# Side-chain swaps in a minibinder against a glutaredoxin domain-containing protein

The target was a glutaredoxin domain-containing protein from Pentapetalae.

Target sequence: MDVVTGLVAEKPVVIFSKSSCCMSHSINSLICSFGANPTVYELDQIPNGRQIERALLQLGCQPSVPAVFIGQEFIGGANEVMSLQVRNELVPLLIRSKAIWIWNKSK

Starting binder sequence: GIRYEEGEDLYLIVDERVSDRKFRKIRKMIRELMKENDLEYELRYKRRGGDVEEFILRILKEPSKAHRASDVWLLISMRAYRIINN

Backbone model:
């Protein structure tokens, strides 16, 4: 728990992934398409990745990746992100969490 | 609703009643996207009367096409949702 809290602290969007997880990369691409810049942790490529994976499983992430945090709140995996998107709630959440900036460029 | 499951392959499950007209649109959209992306798939469905009660799309997760398959899964999910709800 403490390790995950530290990793998501002060970061608007965090995605826990593995290099072999195709859905994690698609979720990252979706969120990037709205102008966000997610911090991605590839658990198979970092030394404490197994510790982090166990913590994500304890949060109820099954499968453990993708695991998405927006505004330091656990959102969930692909189903939860897609559910927000189809209900048109994902972009508003990204804005509220300061993950993206939208301003009027017209004069 | 519409939900994702992942095992050996990628699954899109629609567990709600869909009119025959809407399902034909969804089936055509799936066929076109899979052909455009060179992806293998299976579509199974249950009919009740003229309508579809449930359908399941299984997208084969070939290693060289895995990112393309998951991208197409997301696109199909969003478009199917709009067809079903409009």
């Amino acid at each position: 728990m403490d390790v995950v809290t530290g990793l998501v602290a002060e970061k608007p969007v965090v995605i826990f992934s593995k290099s072999s997880c195709c859905m994690s990369h698609s979720i990252n691409s979706l969120i990037c398409s709205f102008g966000a810049n997610p911090t991605v942790y590839e658990l198979d490529q970092i030394p404490n990745g197994r510790q982090i994976e166990r913590a994500l499983l304890q949060l109820g992430c099954q499968p453990s990746v993708p695991a998405v945090f927006i505004g330091q709140e656990f959102i969930g995996g692909a189903n939860e992100v897609m559910s927000l998107q189809v209900r048109n709630e994902l972009v508003p959440l990204l804005i509220r969490s300061k993950a993206i900036w939208i301003w009027n460029k017209s004069k | 609703g519409i939900r994702y499951e992942e095992g050996e392959d990628l699954y899109l499950i629609v567990d709600e009643r869909v009119s025959d007209r809407k399902f034909r649109k969804i089936r055509k959209m799936i066929r076109e996207l899979m052909k455009e992306n060179d992806l293998e798939y299976e579509l199974r469905y249950k009919r009740r009367g003229g309508d579809v009660e449930e359908f399941i799309l299984r997208i084969l997760k070939e290693p060289s096409k895995a990112h393309r398959a998951s991208d197409v899964w997301l696109l199909i999910s969003m478009r199917a949702y709009r067809i079903i709800n409009n």

Nothing was measured in the laboratory, and every structure and outcome was a computed prediction.

## Position 2 and the start of the binder's second helix

In the first round the binder received Ile2Tyr, in its first strand, and was predicted to bind the target less readily. The swap replaced a branched aliphatic side chain, of a kind that generally suits strands, with a larger aromatic one. Neither version could be placed reliably on the target, so no contact explained the loss. The starting sequence remained the working design.

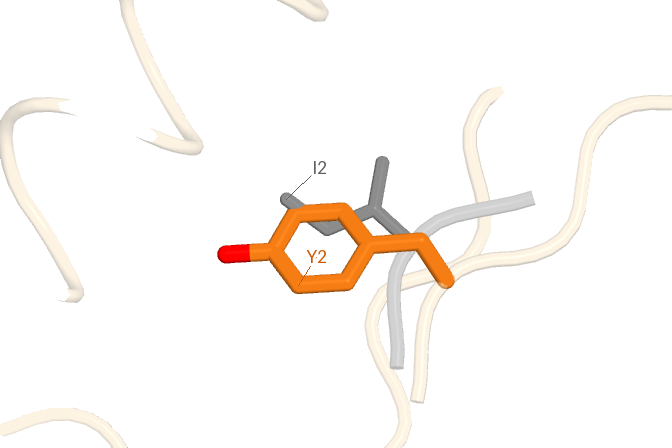
Ile2Tyr, with the old binder overlaid on the new pose and the old side chain gray, the new one orange; target residues, blue in close-ups, were too distant to draw. Only one of the repeated predictions is pictured each time, with dashes for its possible hydrogen bonds; only those that persist from model to model count as bonds in the text.

Introducing His67Trp into the binder's second helix lowered its predicted affinity. Tryptophan is bulkier and more hydrophobic than histidine, and either property might have been unwelcome. With no dependable pose before or after the swap, the cause stayed open, and His67 was retained.

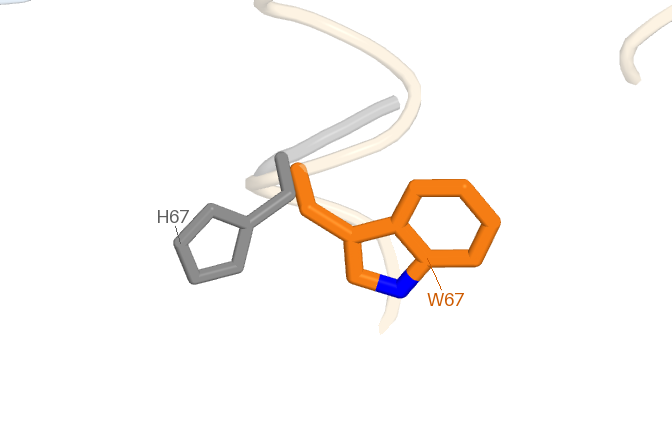
His67Trp, with the old binder overlaid on the new pose and no target residue near enough to draw.

The Ser70His variant, altered about a turn further along that helix, was predicted to bind less strongly than the working design. A small hydroxyl side chain had given way to an imidazole ring. The arrangement of the two proteins was again too uncertain to show what either residue touched, and the swap was dropped.

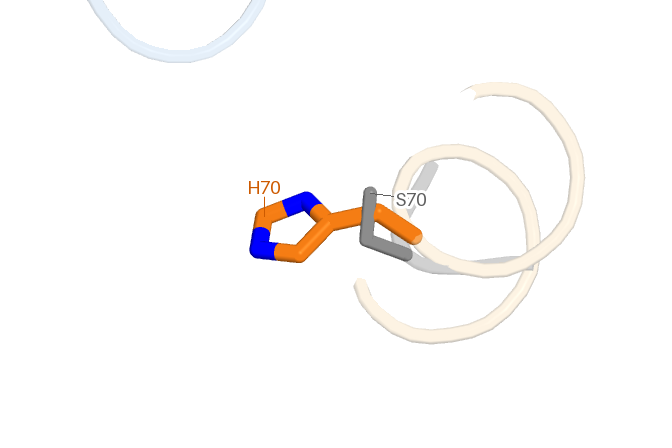
Ser70His, with the old binder superposed on the new pose and no target residue within drawing range.

In terms of predicted binding, the Asp71Leu variant was impaired. This swap removed a negative charge and a hydrogen-bond acceptor from the second helix and left a hydrocarbon side chain in their place. A polar group may have been useful there, but neither model was firm enough to identify a partner. Asp71 stayed.

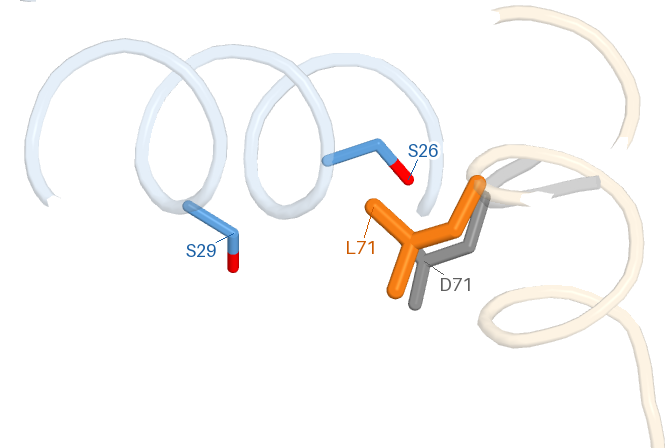
Asp71Leu, shown with target residues Ser26 and Ser29.

After His67Asn, the predicted affinity for the target was higher. The binder, previously without a reliable position, now adopted one in which Asn67 rested against His25 in a helix of the target. Set beside the result for tryptophan, this suggested that a compact polar side chain suited position 67 better than an aromatic ring. His67Asn was carried into the working design.

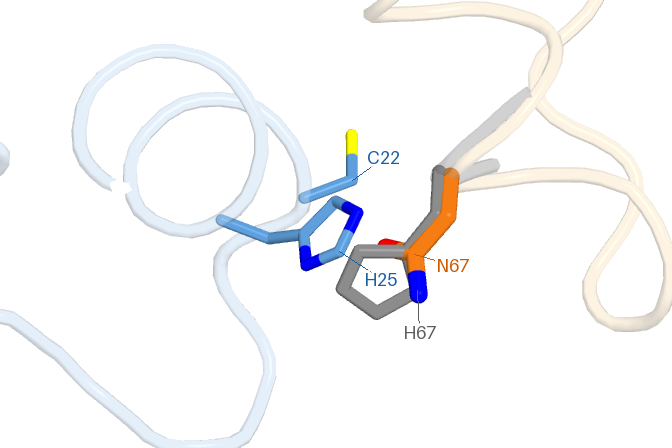
His67Asn, shown with target residues Cys22 and His25.

## Contacts with target Asn79 and the neighboring pair Cys21 and Cys22

Swapping in Tyr4Met left a design predicted to be a far weaker binder. Tyr4, in the first strand, had formed a hydrogen bond through its backbone to target Asn79, whereas the variant had no well-defined pose. Methionine offers the same backbone groups, so that bond alone did not explain the loss. The rigid ring may have helped to steady the binder in this sequence background, and tyrosine was kept in this round.

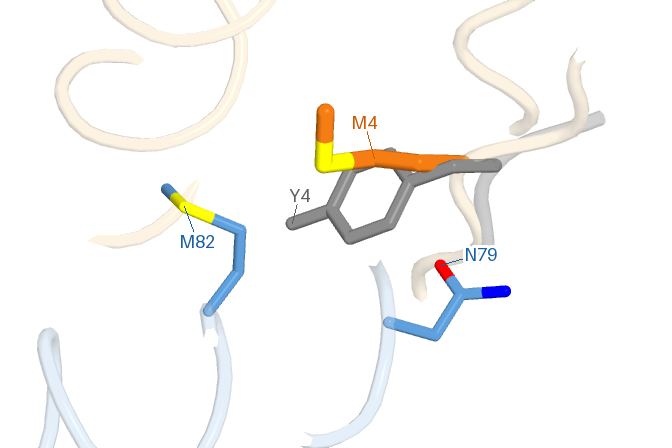
Tyr4Met, with the variant overlaid on the earlier design's pose beside target Asn79 and Met82.

Given Glu6Asp, further along the same strand, the binder was expected to bind the target less readily. Glu6 had only grazed target Cys21, Cys22 and Met23, and with aspartate the complex could no longer be modelled with confidence. The swap preserved the charge while shortening the side chain by a methylene group, which implied that the reach of the carboxylate mattered. The glutamate was retained.

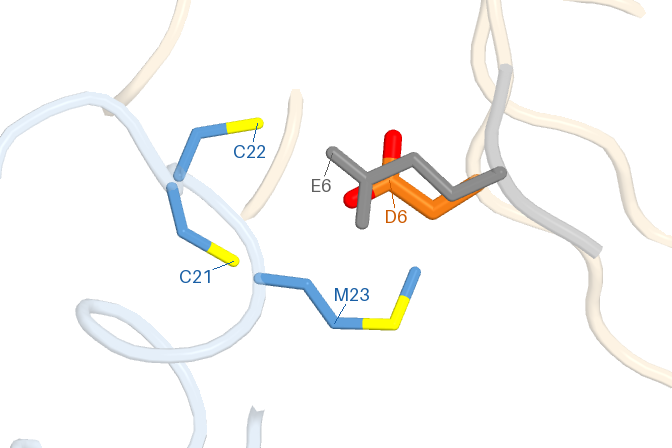
Glu6Asp, shown with target residues Cys21, Cys22 and Met23.

Introducing Ala66Phe near the start of the second helix reduced the computed affinity. The methyl group of Ala66 had lain against target Cys22, but the phenylalanine variant found no settled placement. A site close enough for alanine to touch the target probably had little room for a phenyl ring, and the swap was set aside.

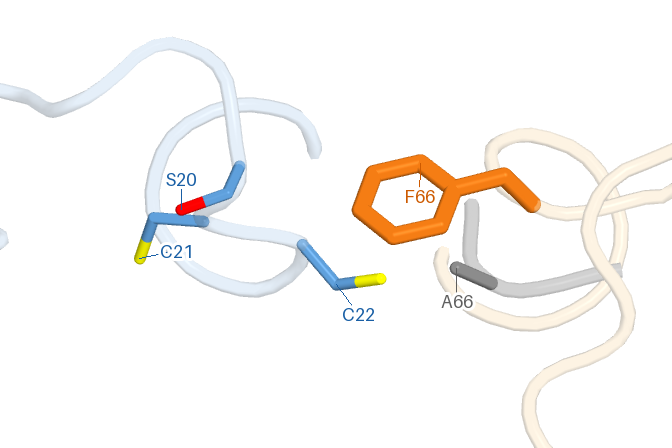
Ala66Phe, shown with target residues Ser20, Cys21 and Cys22.

## The surface around target Met82

When the Ser77Phe variant was assessed, it was predicted to bind far more strongly than the working design. Ser77, in the second helix, had made no consistent contact with the target. Phe77 packed against Met82 and Val86, two nonpolar residues a turn apart on a target helix. The ring presumably covered a hydrophobic patch for which serine was too short and too polar. Ser77Phe joined His67Asn in the working design.

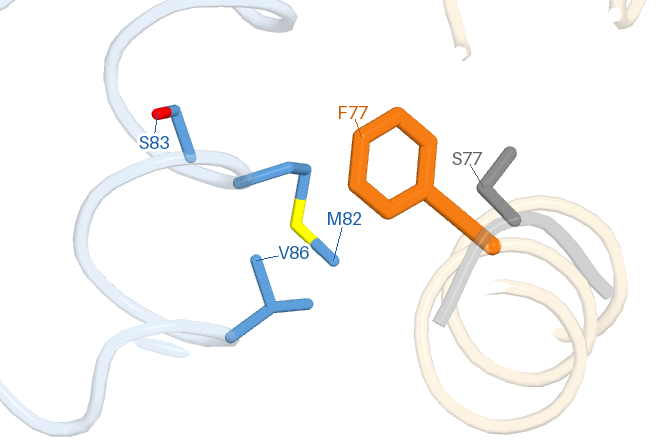
Ser77Phe, shown with target residues Met82, Ser83 and Val86.

Tyr4Met was then tried on this new background, and predicted binding was improved. Here Tyr4 had lain against target Met23 and Ala78; Met4 lay against Ala78, Asn79 and Met82 and preserved the backbone hydrogen bond to Asn79. Binder Glu6 gained packing against target Met23 and a hydrogen bond to its backbone, while binder Ala66 and Ser70 lost their packing against target Cys22 and Met23, respectively.

The same swap had thus given opposite results in two backgrounds that differed only at position 77. One reading was that, once Phe77 anchored the binder, a flexible methionine could settle into the adjoining surface without unseating the complex. Met4 was carried forward.

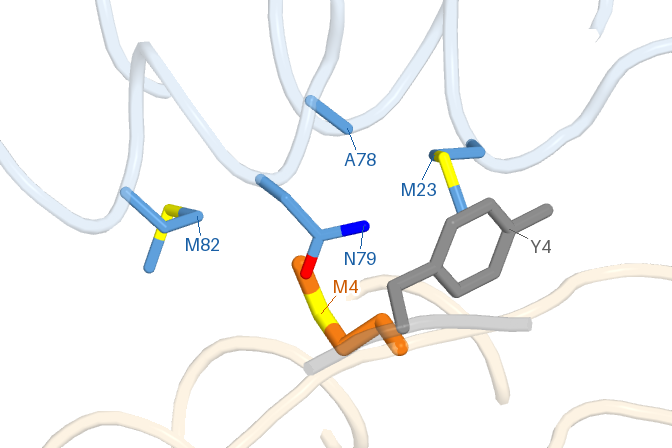
Tyr4Met, shown with target residues Met23, Ala78, Asn79 and Met82.

After Leu74Lys, the modelled affinity was far lower. Leu74 had reached from the second helix to both Ser26 and Met82 of the target, spanning two of its helices, and the lysine variant lacked a reliable pose. The likely cost was that of placing a charged amine in a sheltered, partly nonpolar site. The working design kept its leucine.

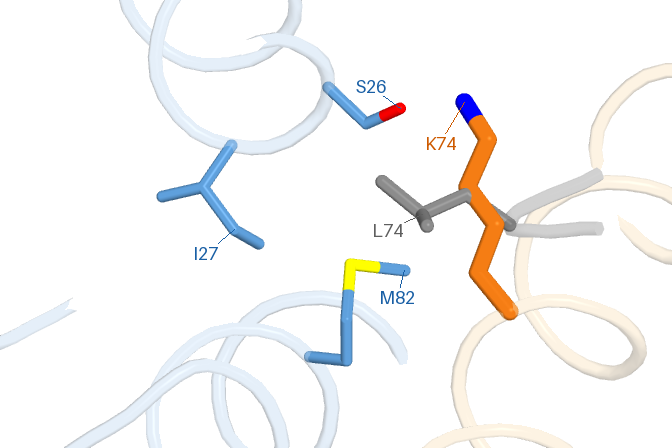
Leu74Lys, shown with target residues Ser26, Ile27 and Met82.

## The target helix from Cys22 to Ser26

Swapping in Ser70Gln made the design a much weaker binder in the prediction. Ser70 had sat against target Cys22, forming hydrogen bonds to the backbone of that residue and to target Ser26. With glutamine, no trustworthy arrangement remained. An amide can also form hydrogen bonds, so the difficulty was probably the extra length in a place where the chains approached closely. The swap was discarded.

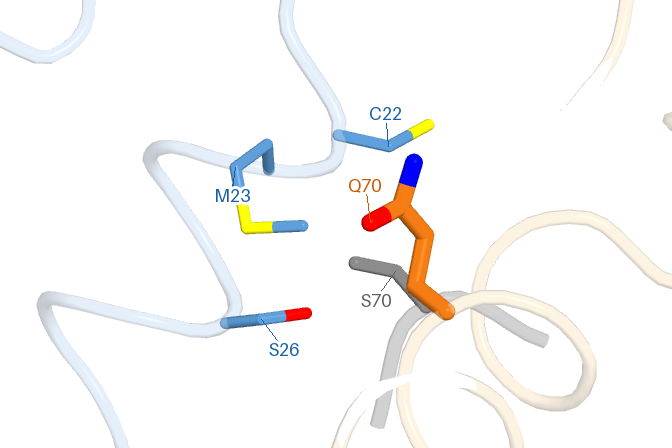
Ser70Gln, shown with target residues Cys22, Met23 and Ser26.

Carrying Ser70Leu instead, the binder was predicted to bind far less readily. Leucine had no hydroxyl to offer target Cys22 or Ser26, and the pose again became uncertain. Histidine, glutamine and leucine differ widely in chemistry, yet all are larger than serine and all had fared worse. Small size, probably together with hydrogen bonding, appeared to be the requirement, and Ser70 stayed.

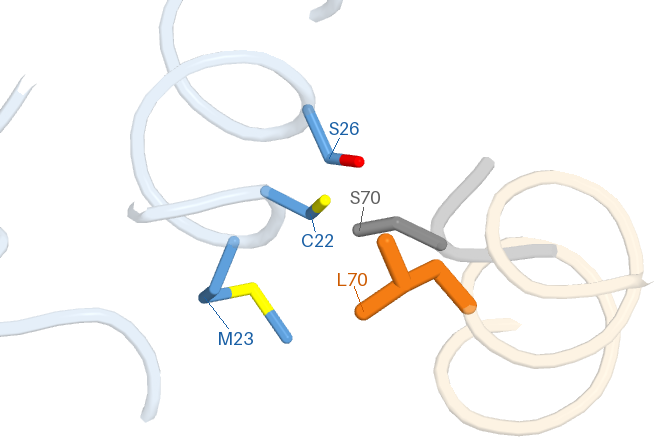
Ser70Leu, shown with target residues Cys22, Met23 and Ser26.

Introducing Glu6Lys into the first strand sharply lowered the predicted affinity. In the working design, Glu6 hydrogen-bonded to the backbone of target Cys22 and Met23 and lay against Met23; the variant could not be positioned with confidence. Those target residues begin a helix, where exposed backbone amides commonly welcome a negative group. Lysine reversed the charge and aspartate had shortened the reach, so both results were consistent with a need for glutamate, which was kept.

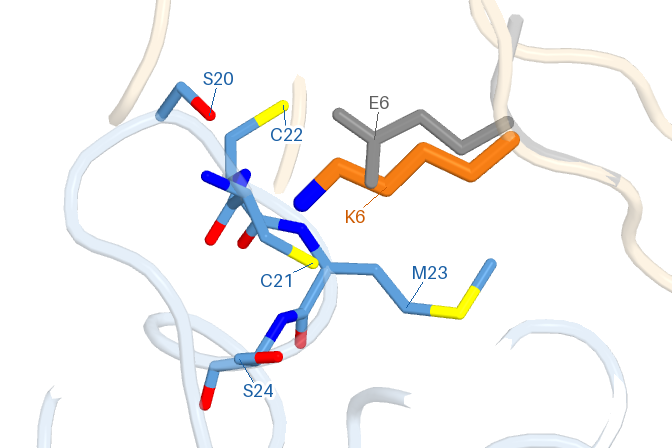
Glu6Lys, with the variant overlaid on the earlier design's pose beside target Ser20, Cys21, Cys22, Met23 and Ser24.

The Asp71Gly variant was computed to bind less strongly than the working design. Asp71 had hydrogen-bonded to target Ser26 through both its backbone and its side chain, whereas Gly71 merely brushed that residue. At target Cys22, packing by binder Glu6 was gained and packing by binder Leu10 was lost. The missing hydrogen bonds offered a plausible cause, in keeping with the earlier result for leucine, and glycine may also have loosened the helix. Asp71 was retained.

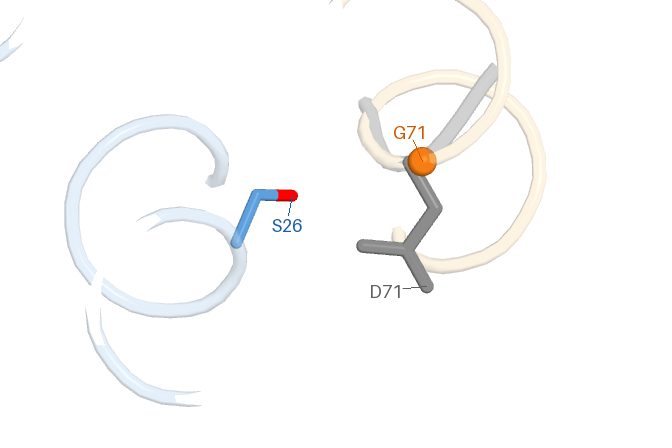
Asp71Gly, shown with target residue Ser26.

For the Leu74Gln variant, predicted binding was impaired. Gln74 preserved the leucine's contacts with target Ser26 and Met82, and added packing against Leu30 and a hydrogen bond to the Ser26 backbone. Binder Met4, however, lost its packing against target Ala78, Asn79 and Met82. The local gains evidently did not compensate for changes elsewhere. Together with the lysine result, this pointed to a nonpolar preference at position 74, where leucine remained.

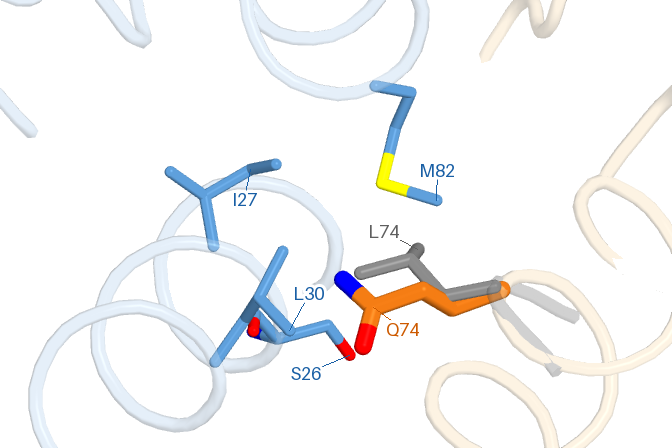
Leu74Gln, shown with target residues Ser26, Ile27, Leu30 and Met82.

## The binder's second helix against target Met82 and Met23

After Met78Leu, the expected affinity was lower. Met78 had extended from the second helix across target Met82, Gln85 and Val86, while Leu78 reached only Met82. Both side chains are hydrophobic, so the difference seemed to be one of shape, with the longer, unbranched methionine able to follow more of the target helix. The swap was not adopted.

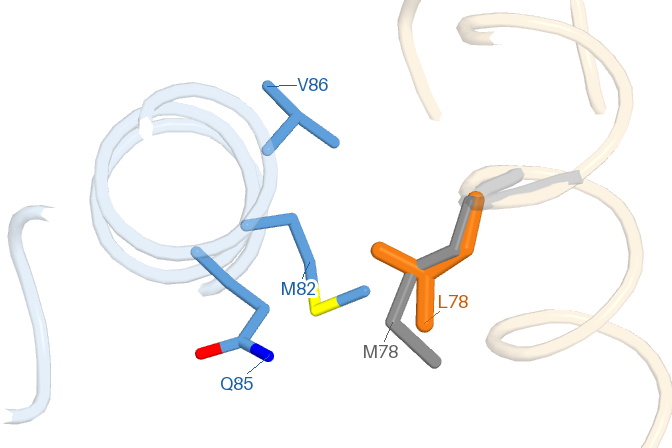
Met78Leu, shown with target residues Met82, Gln85 and Val86.

Swapping in Trp73Leu gave a design predicted to be a stronger binder. Tryptophan and leucine both lay against target Met23, and the new contacts appeared elsewhere: binder Met4 and Leu10 now also packed against Met23, and binder Ala66 regained target Cys22. Removing the bulky indole may have let these residues close around the target while preserving a nonpolar contact at position 73. Leu73 entered the working design.

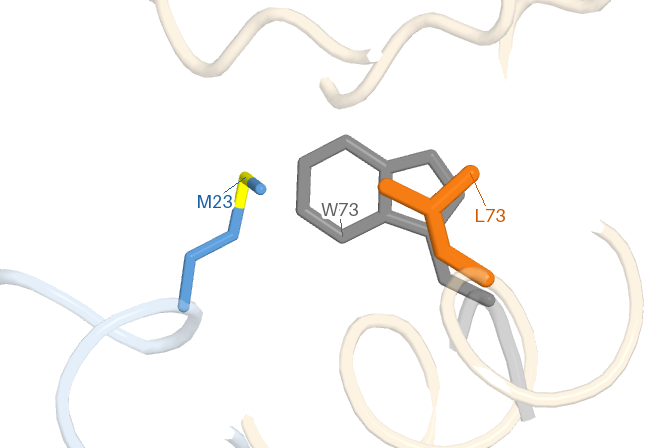
Trp73Leu, shown with target residue Met23.

With Leu73Asp, the binder was predicted to bind the target far less readily. Asp73 formed a hydrogen bond to target Ser26 in place of the leucine's packing against Met23. The binder shifted on the target, and its Met4 lost packing against target Ala78, Asn79 and Met82. A smaller side chain was therefore not sufficient; the position apparently also needed to be hydrophobic. Leu73 was kept.

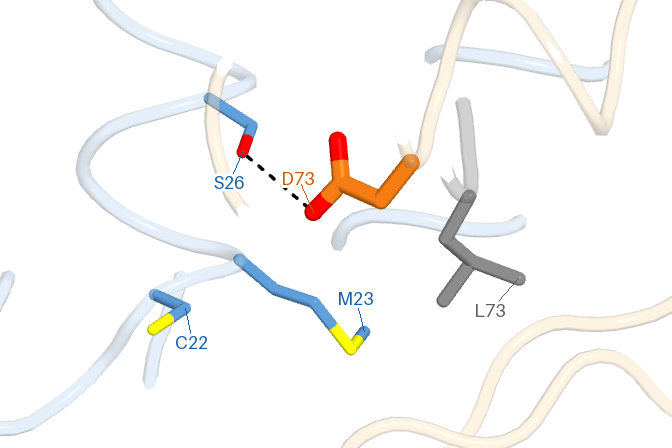
Leu73Asp, shown with target residues Cys22, Met23 and Ser26.

## The interface as a whole

The best design of the series combined Tyr4Met, His67Asn, Trp73Leu and Ser77Phe. Its predicted binding was far better than that of the starting sequence, and its interface was modelled with confidence.

Final binder sequence: GIRMEEGEDLYLIVDERVSDRKFRKIRKMIRELMKENDLEYELRYKRRGGDVEEFILRILKEPSKANRASDVLLLIFMRAYRIINN

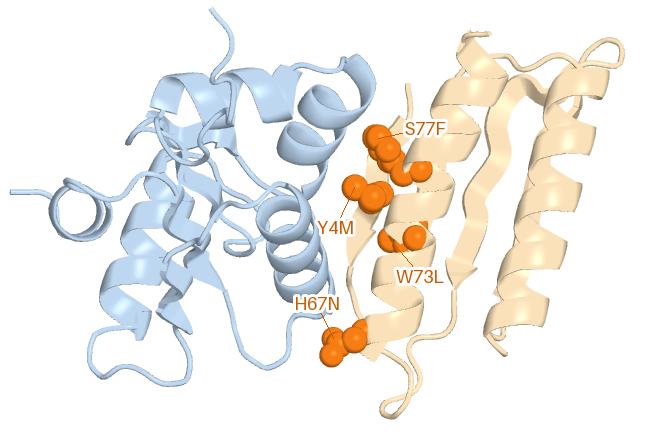
The whole final complex, with the target pale blue, the binder pale orange and the side chains that differ from the start as orange spheres.

The predictions favored a binder that covered two nonpolar areas of this target. Around target Met82 and Val86, they favored an aromatic ring at binder position 77, leucine at 74 and a long, flexible methionine at 78. Around target Met23, they favored a medium-sized hydrophobic residue at 73. Methionine at binder position 4 linked the two areas, although it was preferred to tyrosine only once Phe77 was present. Binder Leu10, Lys61 and Tyr81 also touched the target but were never varied.

Along the target helix from Cys22 to Ser26, the predictions favored closely fitted polar groups: glutamate at binder position 6 to reach the backbone, serine at 70, and aspartate at 71 to engage Ser26. Nearby, small side chains were preferred, with alanine at 66 and asparagine at 67, although Asn67 was not among the contacts in the final model. The changes they disfavored were added bulk at 66, 67 or 70, a shortened or reversed charge at 6, loss of the aspartate at 71, a shorter, branched residue at 78, and charged or polar replacements for the leucines at 73 and 74, even where these brought a new hydrogen bond.